# Designing an antibody Fv against a RelE/ParE family toxin

The target is a type II toxin-antitoxin system RelE/ParE family toxin from Bryobacterales.

Target sequence: MTRKVAYQGAVFAIAFAREQCGAYPGCEFFDGLAQLDKAKLMALFRIAGDHGKFFNPEKFGDLRGGLFEFKSFHIRMPFAYAKNERGLILITHGFIKKKAKTPKEEIARAWRIYEEDQAQTKLTIVGKTKR

Starting Fv: VH: QVQLQESGPGLVKPSQTLSLTCTVSGYSGNTPDQWNWIRQHPGKGLEWIGYIAFTGYTNYNPSLKSRVTISRDTSKNQFSLKLSSVTAADTAVYYCARTYFYLDYWGQGTLVTVSS VL: DVVMTQSPLSLPVTLGQPASISCRSSQSLLDPDVPPLLEWFQQRPGQSPRLLIYGASTRASGVPDRFSGSGSGTDFTLKISRVEAEDVGVYYCYQTQYNPPTFGQGTKLEIK

Predicted starting complex, target first:
């Protein structure tokens, strides 16, 4: 199974998490965005992938517990660092923010997708050899 | 290197459906690409028809969307264009092309003539 | 639809001389976070289009440095510093910032 990589940075690969059913909710959301919105999110993926740290609260959010989000206007894409793969950031999904705070339902959804992805030991990045 | 090749009938009768396939080779990436169809009318400019994304999401030119279907067969590394109810105005060279941030690879093009 | 207007539509140039092609967008492509989503293509006779410039000013891989792009907002320019015989063809600008993506009408470059 090959991971879907949004951006391969100098420090991290930014990839979309896979649900157990085989879907990639973050990739599906990203594919449906307008081209300008994609370009803005890709700029954020580049920052995270090339530097591994981010401090601009208008572009990156901390959702607590090791969950974060990319932010562009009303668009939110939650992400977390993979626990079983060095140099990997996993985008769980995307949503349109309607309230000042990220809904608890979106946080729960992000963790479910993350845990389903992390349970799949057969996911690999193209061109990398397991161990 | 990514390579794209269009295939399909070069002649289509009015009111029928134009059907083309793009075969992608040299592609081993897993990036969220857009797979476009673009056409060029004789002696005229280029017109974007639509794309299908990796996930199957489609986006069509509003001027054509009532007549356009773009689909993909991931098992064959192919994506296809169907344009229904064609007229002589649909005579063009049809290109398939890839977007990864920008439109960087084009097929060689195939002429489709709509004529009785 | 965003209209991309190219000028001139036909451009005869003496070999070795500079050429300049204008592209004007009916809506601004200005954005505070990203470069304009504006691309330039070259189509040589009998060939498919080839990407020259993306982001209004960034040369694509393998494109000679005699090609340069500039502009912002609504006005964009492709320049060829010294035209060579192989530069004959039609040049298109293309915006993807607004749906649907749209091309300019094309500029046919010919050697006098």
């Amino acid at each position: 199974m090959t991971r879907k990589v949004a951006y391969q940075g100098a420090v991290f690969a930014i990839a979309f998490a896979r649900e157990q059913c085989g879907a990639y909710p973050g990739c599906e959301f990203f594919d449906g965005l307008a081209q300008l919105d994609k370009a803005k999110l890709m700029a954020l993926f580049r920052i995270a992938g090339d530097h591994g740290k981010f401090f601009n609260p208008e572009k990156f959010g901390d959702l607590r517990g090791g969950l974060f989000e990319f932010k562009s206007f009303h668009i939110r894409m939650p992400f977390a660092y993979a626990k079983n793969e060095r140099g990997l950031i996993l985008i769980t999904h995307g949503f349109i923010k309607k309230k000042a705070k990220t809904p608890k339902e979106e946080i729960a959804r992000a963790w479910r997708i993350y845990e389903e992805d992390q349970a799949q030991t057969k996911l690999t990045i193209v061109g990398k050899t397991k161990r | 290197q990514v390579q794209l090749q269009e295939s399909g009938p070069g002649l289509v009768k009015p009111s029928q459906t134009l059907s083309l396939t793009c075969t992608v080779s040299g592609y081993s990436g897993n990036t969220p690409d857009q797979w476009n169809w673009i056409r060029q009318h004789p002696g005229k400019g280029l017109e974007w028809i639509g794309y299908i994304a990796f996930t199957g999401y489609t986006n069509y030119n509003p001027s054509l969307k009532s007549r356009v279907t773009i689909s993909r067969d991931t098992s064959k590394n192919q994506f296809s264009l169907k344009l229904s109810s064609v007229t002589a105005a649909d005579t063009a060279v049809y290109y398939c092309a890839r977007t990864y941030f920008y439109l960087d690879y084009w097929g060689q093009g195939t002429l489709v003539t709509v004529s009785s | 639809d965003v209209v991309m207007t190219q000028s001139p539509l036909s451009l005869p140039v003496t070999l070795g001389q500079p050429a300049s092609i204008s592209c004007r967008s009916s809506q601004s492509l200005l954005d505070p976070d990203v470069p304009p989503l504006l691309e330039w293509f070259q189509q040589r006779p009998g060939q498919s289009p080839r990407l020259l410039i993306y982001g209004a000013s960034t040369r694509a891989s393998g494109v000679p440095d005699r090609f340069s792009g500039s502009g912002s907002g609504t006005d964009f320019t492709l320049k060829i510093s010294r035209v060579e015989a192989e530069d004959v063809g039609v040049y298109y600008c293309y915006q993807t910032q607004y749906n649907p993506p749209t091309f300019g009408q094309g500029t046919k470059l010919e050697i006098k």

Every structure and outcome here is a computed prediction, and none comes from a binding measurement.

## CDR-L1 and the helix around target Lys40

Design 1 combines H:Ser28→Asp, L:Asp31→Tyr and L:Leu37→Met (H: and L: mark the heavy and light chains, target residues have no prefix, and each chain is numbered sequentially). H:Ser28 has no stable contact, L:Asp31 touches Leu36 and forms a salt bridge with Lys40, and L:Leu37 rests against Gln35, Leu36 and Ala39. The design ranks far worse than the start, which remains the parent sequence, meaning the best so far and the basis for the next design. No reliable binding mode emerges. Tyrosine cannot keep the salt bridge, but any of the substitutions could be responsible.

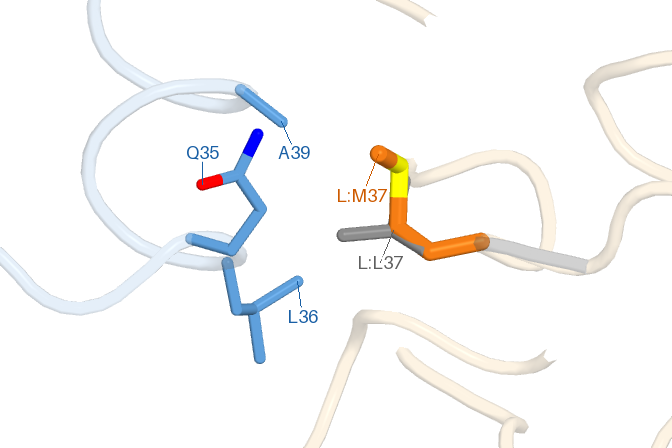
L:Leu37→Met overlaid on the parent pose near Gln35, Leu36 and Ala39, with the old side chain gray, the new one orange and target residues blue. Throughout, dashed lines are the polar contacts of just the one model drawn; the text follows the consensus of the predictions, so the two can differ.

Design 2 makes L:Asp31→Glu at that salt bridge and L:Val34→Ile, where valine lies against Ala39 and Lys40. It is expected to be a much weaker binder, and its placement on the target is uncertain. Both substitutions preserve chemical character while adding a carbon, which suggests that this loop has little spare room.

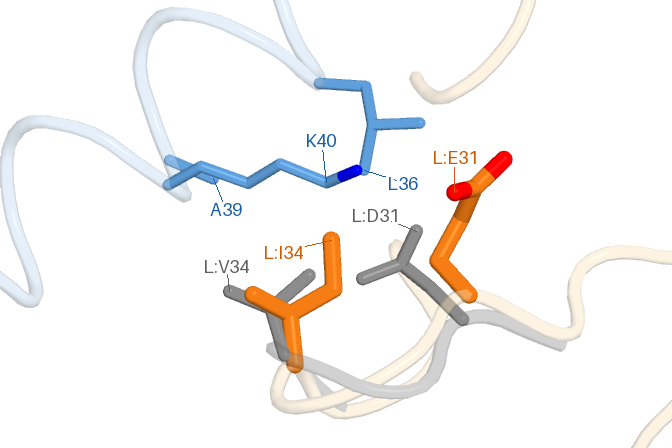
L:Val34→Ile and L:Asp31→Glu overlaid on the parent pose, with target Leu36, Ala39 and Lys40.

In design 3, H:Gln34→Leu and H:Tyr100→Phe accompany L:Asp31→His. H:Gln34 hydrogen-bonds to Gln35, H:Tyr100 bonds to the Ala6 backbone, and L:Asp31 pairs with Lys40. The set is expected to reduce affinity sharply, and it yields no dependable complex. Each substitution removes a group used in a polar contact, so the losses may add up.

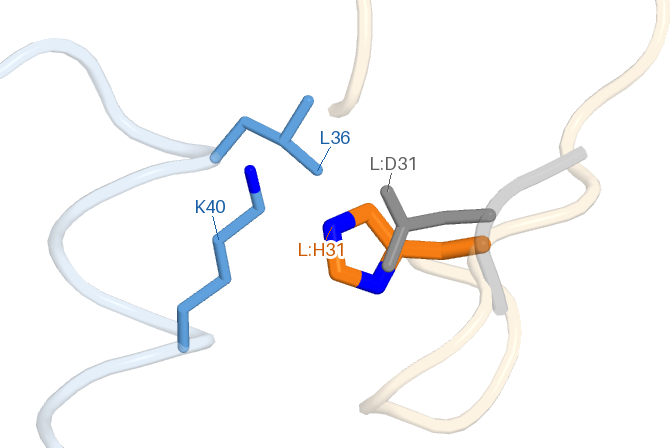
L:Asp31→His beside target Leu36 and Lys40.

## Heavy-chain loops near target Asp31, and the light-chain flank

Design 4 pairs H:Ala53→Arg, where alanine sits against target Asp31, with H:Tyr100→Leu, at the bond to Ala6. It ranks far below the parent sequence, with no trustworthy pose to inspect. Arginine complements aspartate in charge but may be too large here, and leucine has no hydroxyl to offer Ala6.

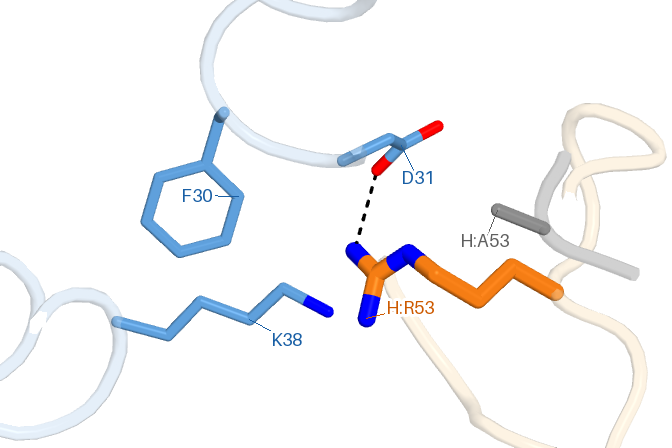
H:Ala53→Arg among target Phe30, Asp31 and Lys38.

Design 5 carries H:Asn30→Asp, H:Gln34→Lys and H:Tyr57→Arg. H:Asn30 touches Thr2, Lys4 and Val126 and bonds backbone to backbone with Val5, H:Gln34 bonds to Gln35, and H:Tyr57 covers Asp31 and Gly32. This combination ranks worse. H:Asp30 keeps Val5 and Val126 but leaves Thr2 and Lys4, while H:Lys34 still bonds to Gln35 but sits close to Lys38. H:Arg57 gains a salt bridge with Asp31, although H:Ala53 and H:Thr55 lose contacts nearby. Repulsion between the lysines and a looser CDR-H2 plausibly outweigh the new bridge.

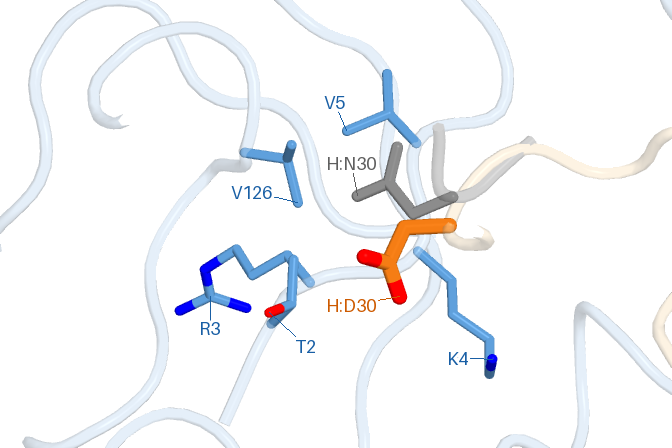
H:Asn30→Asp with target Thr2, Arg3, Lys4, Val5 and Val126.

Design 6 introduces H:Thr31→Arg, where threonine only grazes Val5, and L:Val34→Gly, at the contact with Ala39 and Lys40. A much weaker binder is expected, and the Fv has no well-defined position on the target. Glycine gives up the valine's packing and may loosen the loop, while arginine adds bulk and positive charge near a basic stretch of the target.

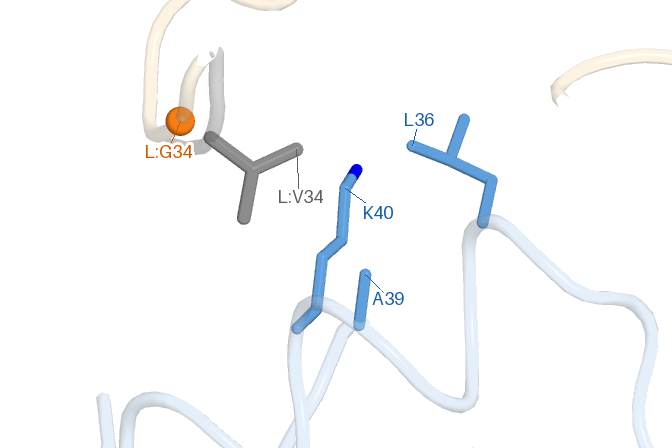
L:Val34→Gly overlaid on the parent pose, with target Leu36, Ala39 and Lys40.

Design 7 brings together H:Ala53→Arg, H:Tyr57→Thr and L:Asp31→Met. Both original heavy-chain residues lean on target Asp31, the tyrosine also on Gly32, and L:Asp31 meets Leu36 and Lys40. It ranks far worse. The complex is too uncertain to explain why, though crowding at H:53, a lost aromatic surface and a lost charge are all candidates.

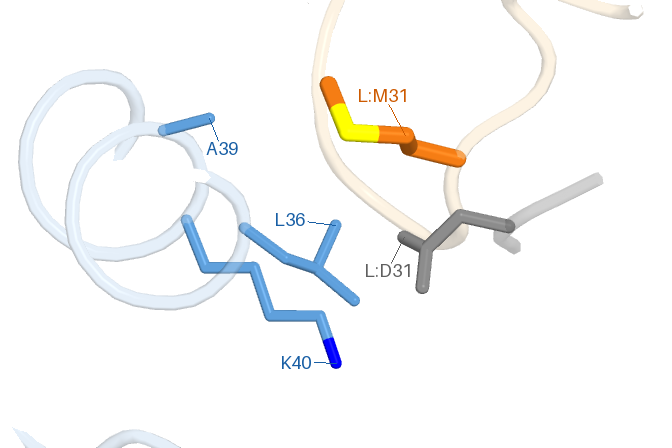
L:Asp31→Met near target Leu36, Ala39 and Lys40.

## CDR-H2, CDR-H3 and the surface around target Phe30

Design 8 makes H:Thr55→Ser and H:Phe101→Glu. The threonine touches Cys27, Glu28 and Asp31, bonding to Asp31 through backbone and side chain, and the phenylalanine rests on Met42. The pair is expected to enhance affinity, and this design becomes the parent sequence. H:Ser55 lets go of Cys27 but preserves the hydrogen bonds. H:Glu101 still touches Met42 and adds a salt bridge with Arg46. Elsewhere, H:Pro32 reaches Phe16 and H:Phe54 reaches Tyr24. The new charge pair is a likely contributor, although its effect is not isolated.

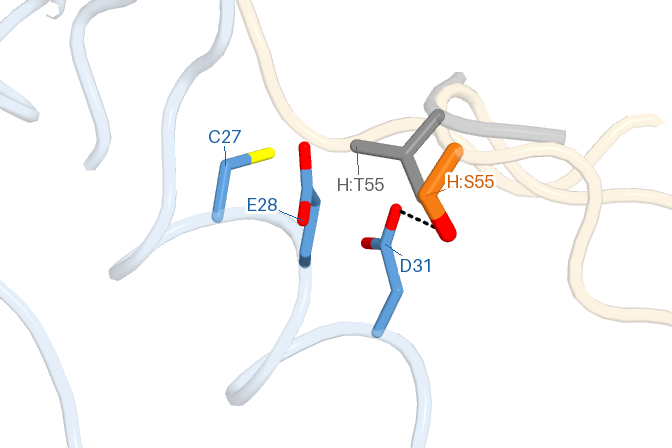
H:Thr55→Ser beside target Cys27, Glu28 and Asp31.

Design 9 combines H:Pro32→Phe, where proline nestles against Phe16 and Phe30, with L:Asp31→Tyr at the Lys40 bridge. It is expected to reduce affinity greatly, and no convincing pose is found. Phenylalanine could overfill the proline's space or reshape the loop, but the light-chain substitution alone might account for the result.

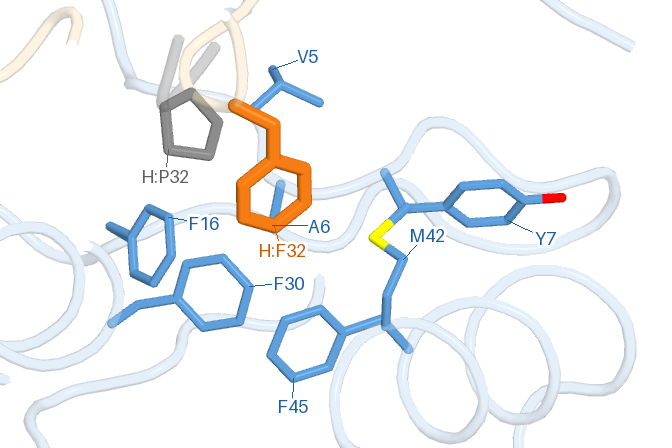
H:Pro32→Phe among target Val5, Ala6, Tyr7, Phe16, Phe30, Met42 and Phe45.

In design 10, the substitutions are H:Ala53→Ser, next to target Asp31, and H:Thr99→Gln, where threonine has no lasting contact. It ranks better, so both enter the parent sequence. H:Ser53 hydrogen-bonds to Asp31, while H:Gln99 only brushes Gln35. H:Pro32 gains Cys27 and H:Tyr100 settles against Ala6 and Phe30, though H:Phe54 leaves Tyr24 and L:Asp31 leaves Leu36. A small hydroxyl donor suits the target's carboxylate, and the glutamine may help indirectly by adjusting CDR-H3.

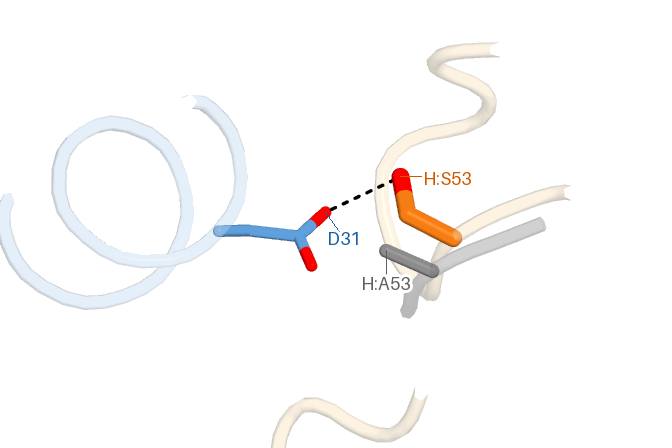
H:Ala53→Ser next to target Asp31.

## CDR-H1 at the target's N-terminus, and CDR-H2

Design 11 joins H:Asn30→Asp with H:Ser55→Gly. In the current parent sequence, H:Asn30 makes its backbone bond with Val5, and H:Ser55 holds Asp31 through backbone and hydroxyl. The result ranks far worse. H:Asp30 keeps the Val5 bond, bonds to Thr2 and touches Lys4, but H:Gly55 retains only its backbone bond. H:Gly29 loses its bond to Lys4, and H:Pro32 and H:Tyr100 lose some packing. The missing hydroxyl and added flexibility may be costly, though H:Asp30 also appears in design 5 and could share the blame.

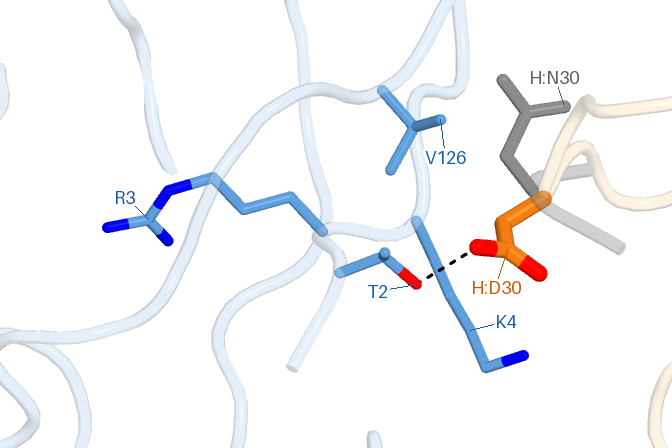
H:Asn30→Asp with target Thr2, Arg3, Lys4 and Val126.

Design 12 makes H:Gly29→Asn, where the glycine backbone bonds to Lys4, and H:Ser55→Asp, at the bonds to Asp31. It is expected to be a weaker binder. H:Asn29 hardly reaches Lys4. H:Asp55 bonds to the Glu28 backbone but puts its negative charge beside target Asp31, to which H:Ser53 also loses its hydrogen bond. As with design 11, this suggests that H:55 is better served by a neutral hydroxyl.

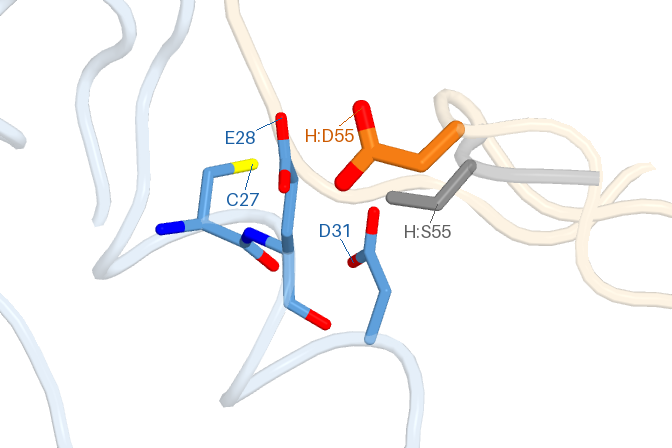
H:Ser55→Asp near target Cys27, Glu28 and Asp31.

## Both chains along the helix from target Gln35 to Lys40

Design 13 contains H:Gln34→Asn, H:Phe54→Asp and L:Gln97→His. Beforehand, H:Gln34 bonds to Gln35, H:Phe54 lies against Lys4 and Cys27, and L:Gln97 touches Leu36. A stronger binder is expected, and all three substitutions are carried forward. H:Asn34 bonds to both Gln35 and Lys38, H:Asp54 makes only glancing contact with Asp31, and L:His97 stays on Leu36. CDR-H1 contacts also shift: H:Asn30 regains Lys4 as H:Gly29 loses it, and H:Pro32 trades Cys27 for Ala6. The shorter amide may fit the helix better, but the contacts show no clear benefit from the other substitutions.

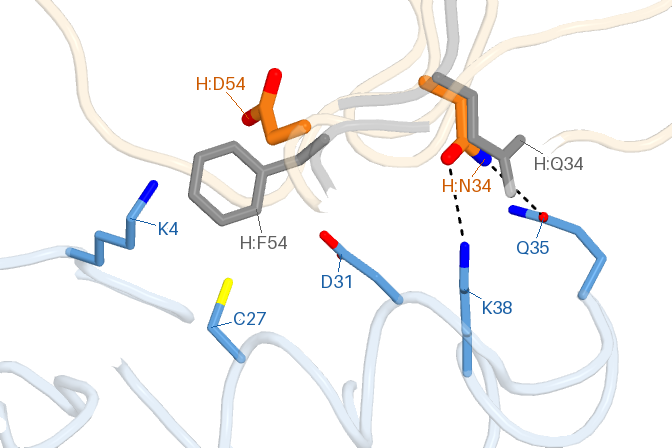
H:Phe54→Asp and H:Gln34→Asn with target Lys4, Cys27, Asp31, Gln35 and Lys38.

Design 14 applies H:Asn34→Ser, H:Tyr100→Phe and L:Asp31→Tyr. The asparagine bonds to Gln35 and Lys38, H:Tyr100 bonds to Ala6 and touches Met42, and the aspartate pairs with Lys40. Together they are expected to reduce affinity substantially. No pose is reliable enough to read, but the likely problem resembles that of design 3, with several polar contacts disturbed at once.

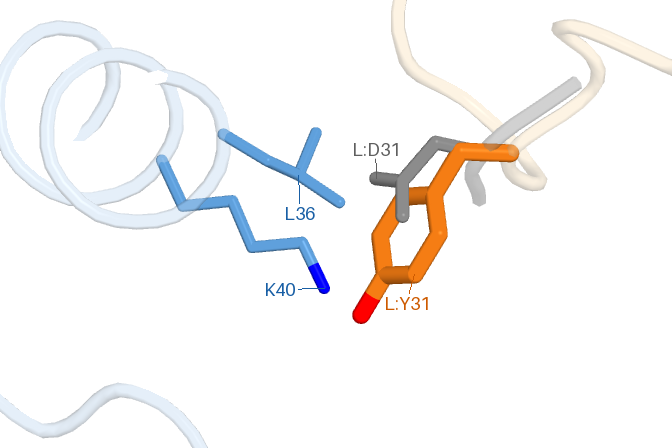
L:Asp31→Tyr overlaid on the parent pose, with target Leu36 and Lys40.

Design 15 makes L:Asp31→Ser at the Lys40 bridge and L:Leu37→Arg, where leucine contacts Leu36 and Ala39. It ranks far worse and has no settled binding mode. Removing an acid and adding a base probably suits this lysine-bearing helix poorly, and arginine also brings charge into a hydrophobic contact.

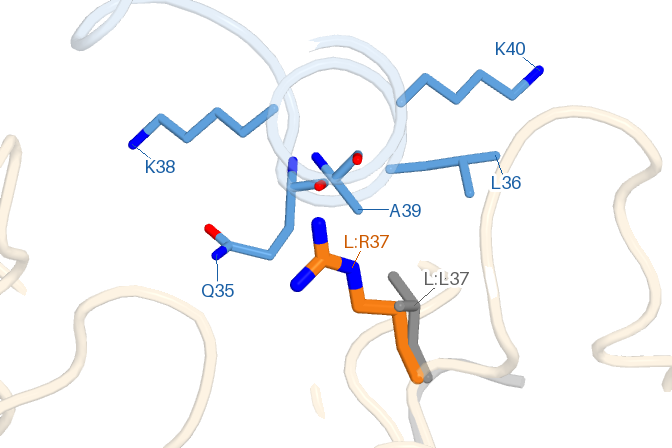
L:Leu37→Arg overlaid on the parent pose, with target Gln35, Leu36, Lys38, Ala39 and Lys40.

Design 16 combines H:Asn34→Gln, H:Ser53→Met and H:Asp54→Tyr. H:Asn34 bonds to Gln35 and Lys38, H:Ser53 sits against Asp31, and H:Asp54 just skims it. This design ranks worse than the parent sequence. H:Gln34 bonds only to Gln35, H:Met53 still touches Asp31, H:Tyr54 scarcely meets Lys4, and H:Ser55 loses Glu28. The lost Lys38 bond may matter, and the larger CDR-H2 side chains appear to add little in return.

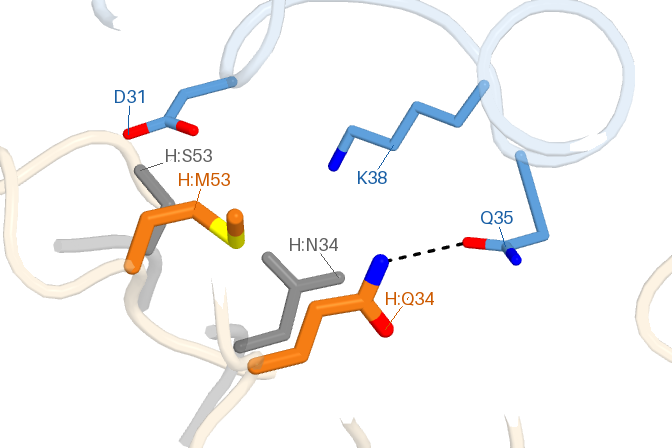
H:Asn34→Gln and H:Ser53→Met with target Asp31, Gln35 and Lys38.

## The whole interface

The best overall is design 13, which ranks far better than the start and has a confidently predicted interface. It carries H:Gln34→Asn, H:Ala53→Ser, H:Phe54→Asp, H:Thr55→Ser, H:Thr99→Gln, H:Phe101→Glu and L:Gln97→His.

Final Fv: VH: QVQLQESGPGLVKPSQTLSLTCTVSGYSGNTPDNWNWIRQHPGKGLEWIGYISDSGYTNYNPSLKSRVTISRDTSKNQFSLKLSSVTAADTAVYYCARQYEYLDYWGQGTLVTVSS VL: DVVMTQSPLSLPVTLGQPASISCRSSQSLLDPDVPPLLEWFQQRPGQSPRLLIYGASTRASGVPDRFSGSGSGTDFTLKISRVEAEDVGVYYCYQTHYNPPTFGQGTKLEIK

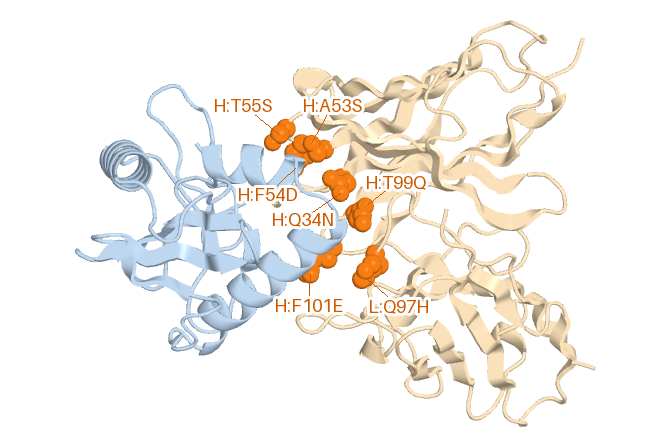
The final complex, with the target pale blue, the binder pale orange and side chains that differ from the start shown as orange spheres.

Because no substitution appears alone, the preferences at individual positions are inferences. On the heavy chain, the predictions favor small hydroxyl side chains at H:53 and H:55 around target Asp31, with H:Tyr57 alongside. They also favor a short neutral amide at H:34 for Gln35 and Lys38, and a glutamate at H:101 that touches Met42 and reaches Arg46. H:Asn30 and H:Tyr100 hold the target backbone at Val5 and Ala6, while compact H:Pro32 fits against Phe16 and Phe30.

On the light chain, they favor keeping CDR-L1 intact. L:Asp31 and L:Asp33 pair with Lys40 and Lys59, and the aliphatic L:Val34 and L:Leu37 cover the helix around Ala39, with L:His97 against Leu36.

The predictions weigh most consistently against replacing L:Asp31, since every design that does so ranks far worse, even with glutamate. They also disfavor like charges beside target Asp31 or Lys38, bulky side chains at H:32 or H:53, and loss of the hydroxyl at H:55 or H:100.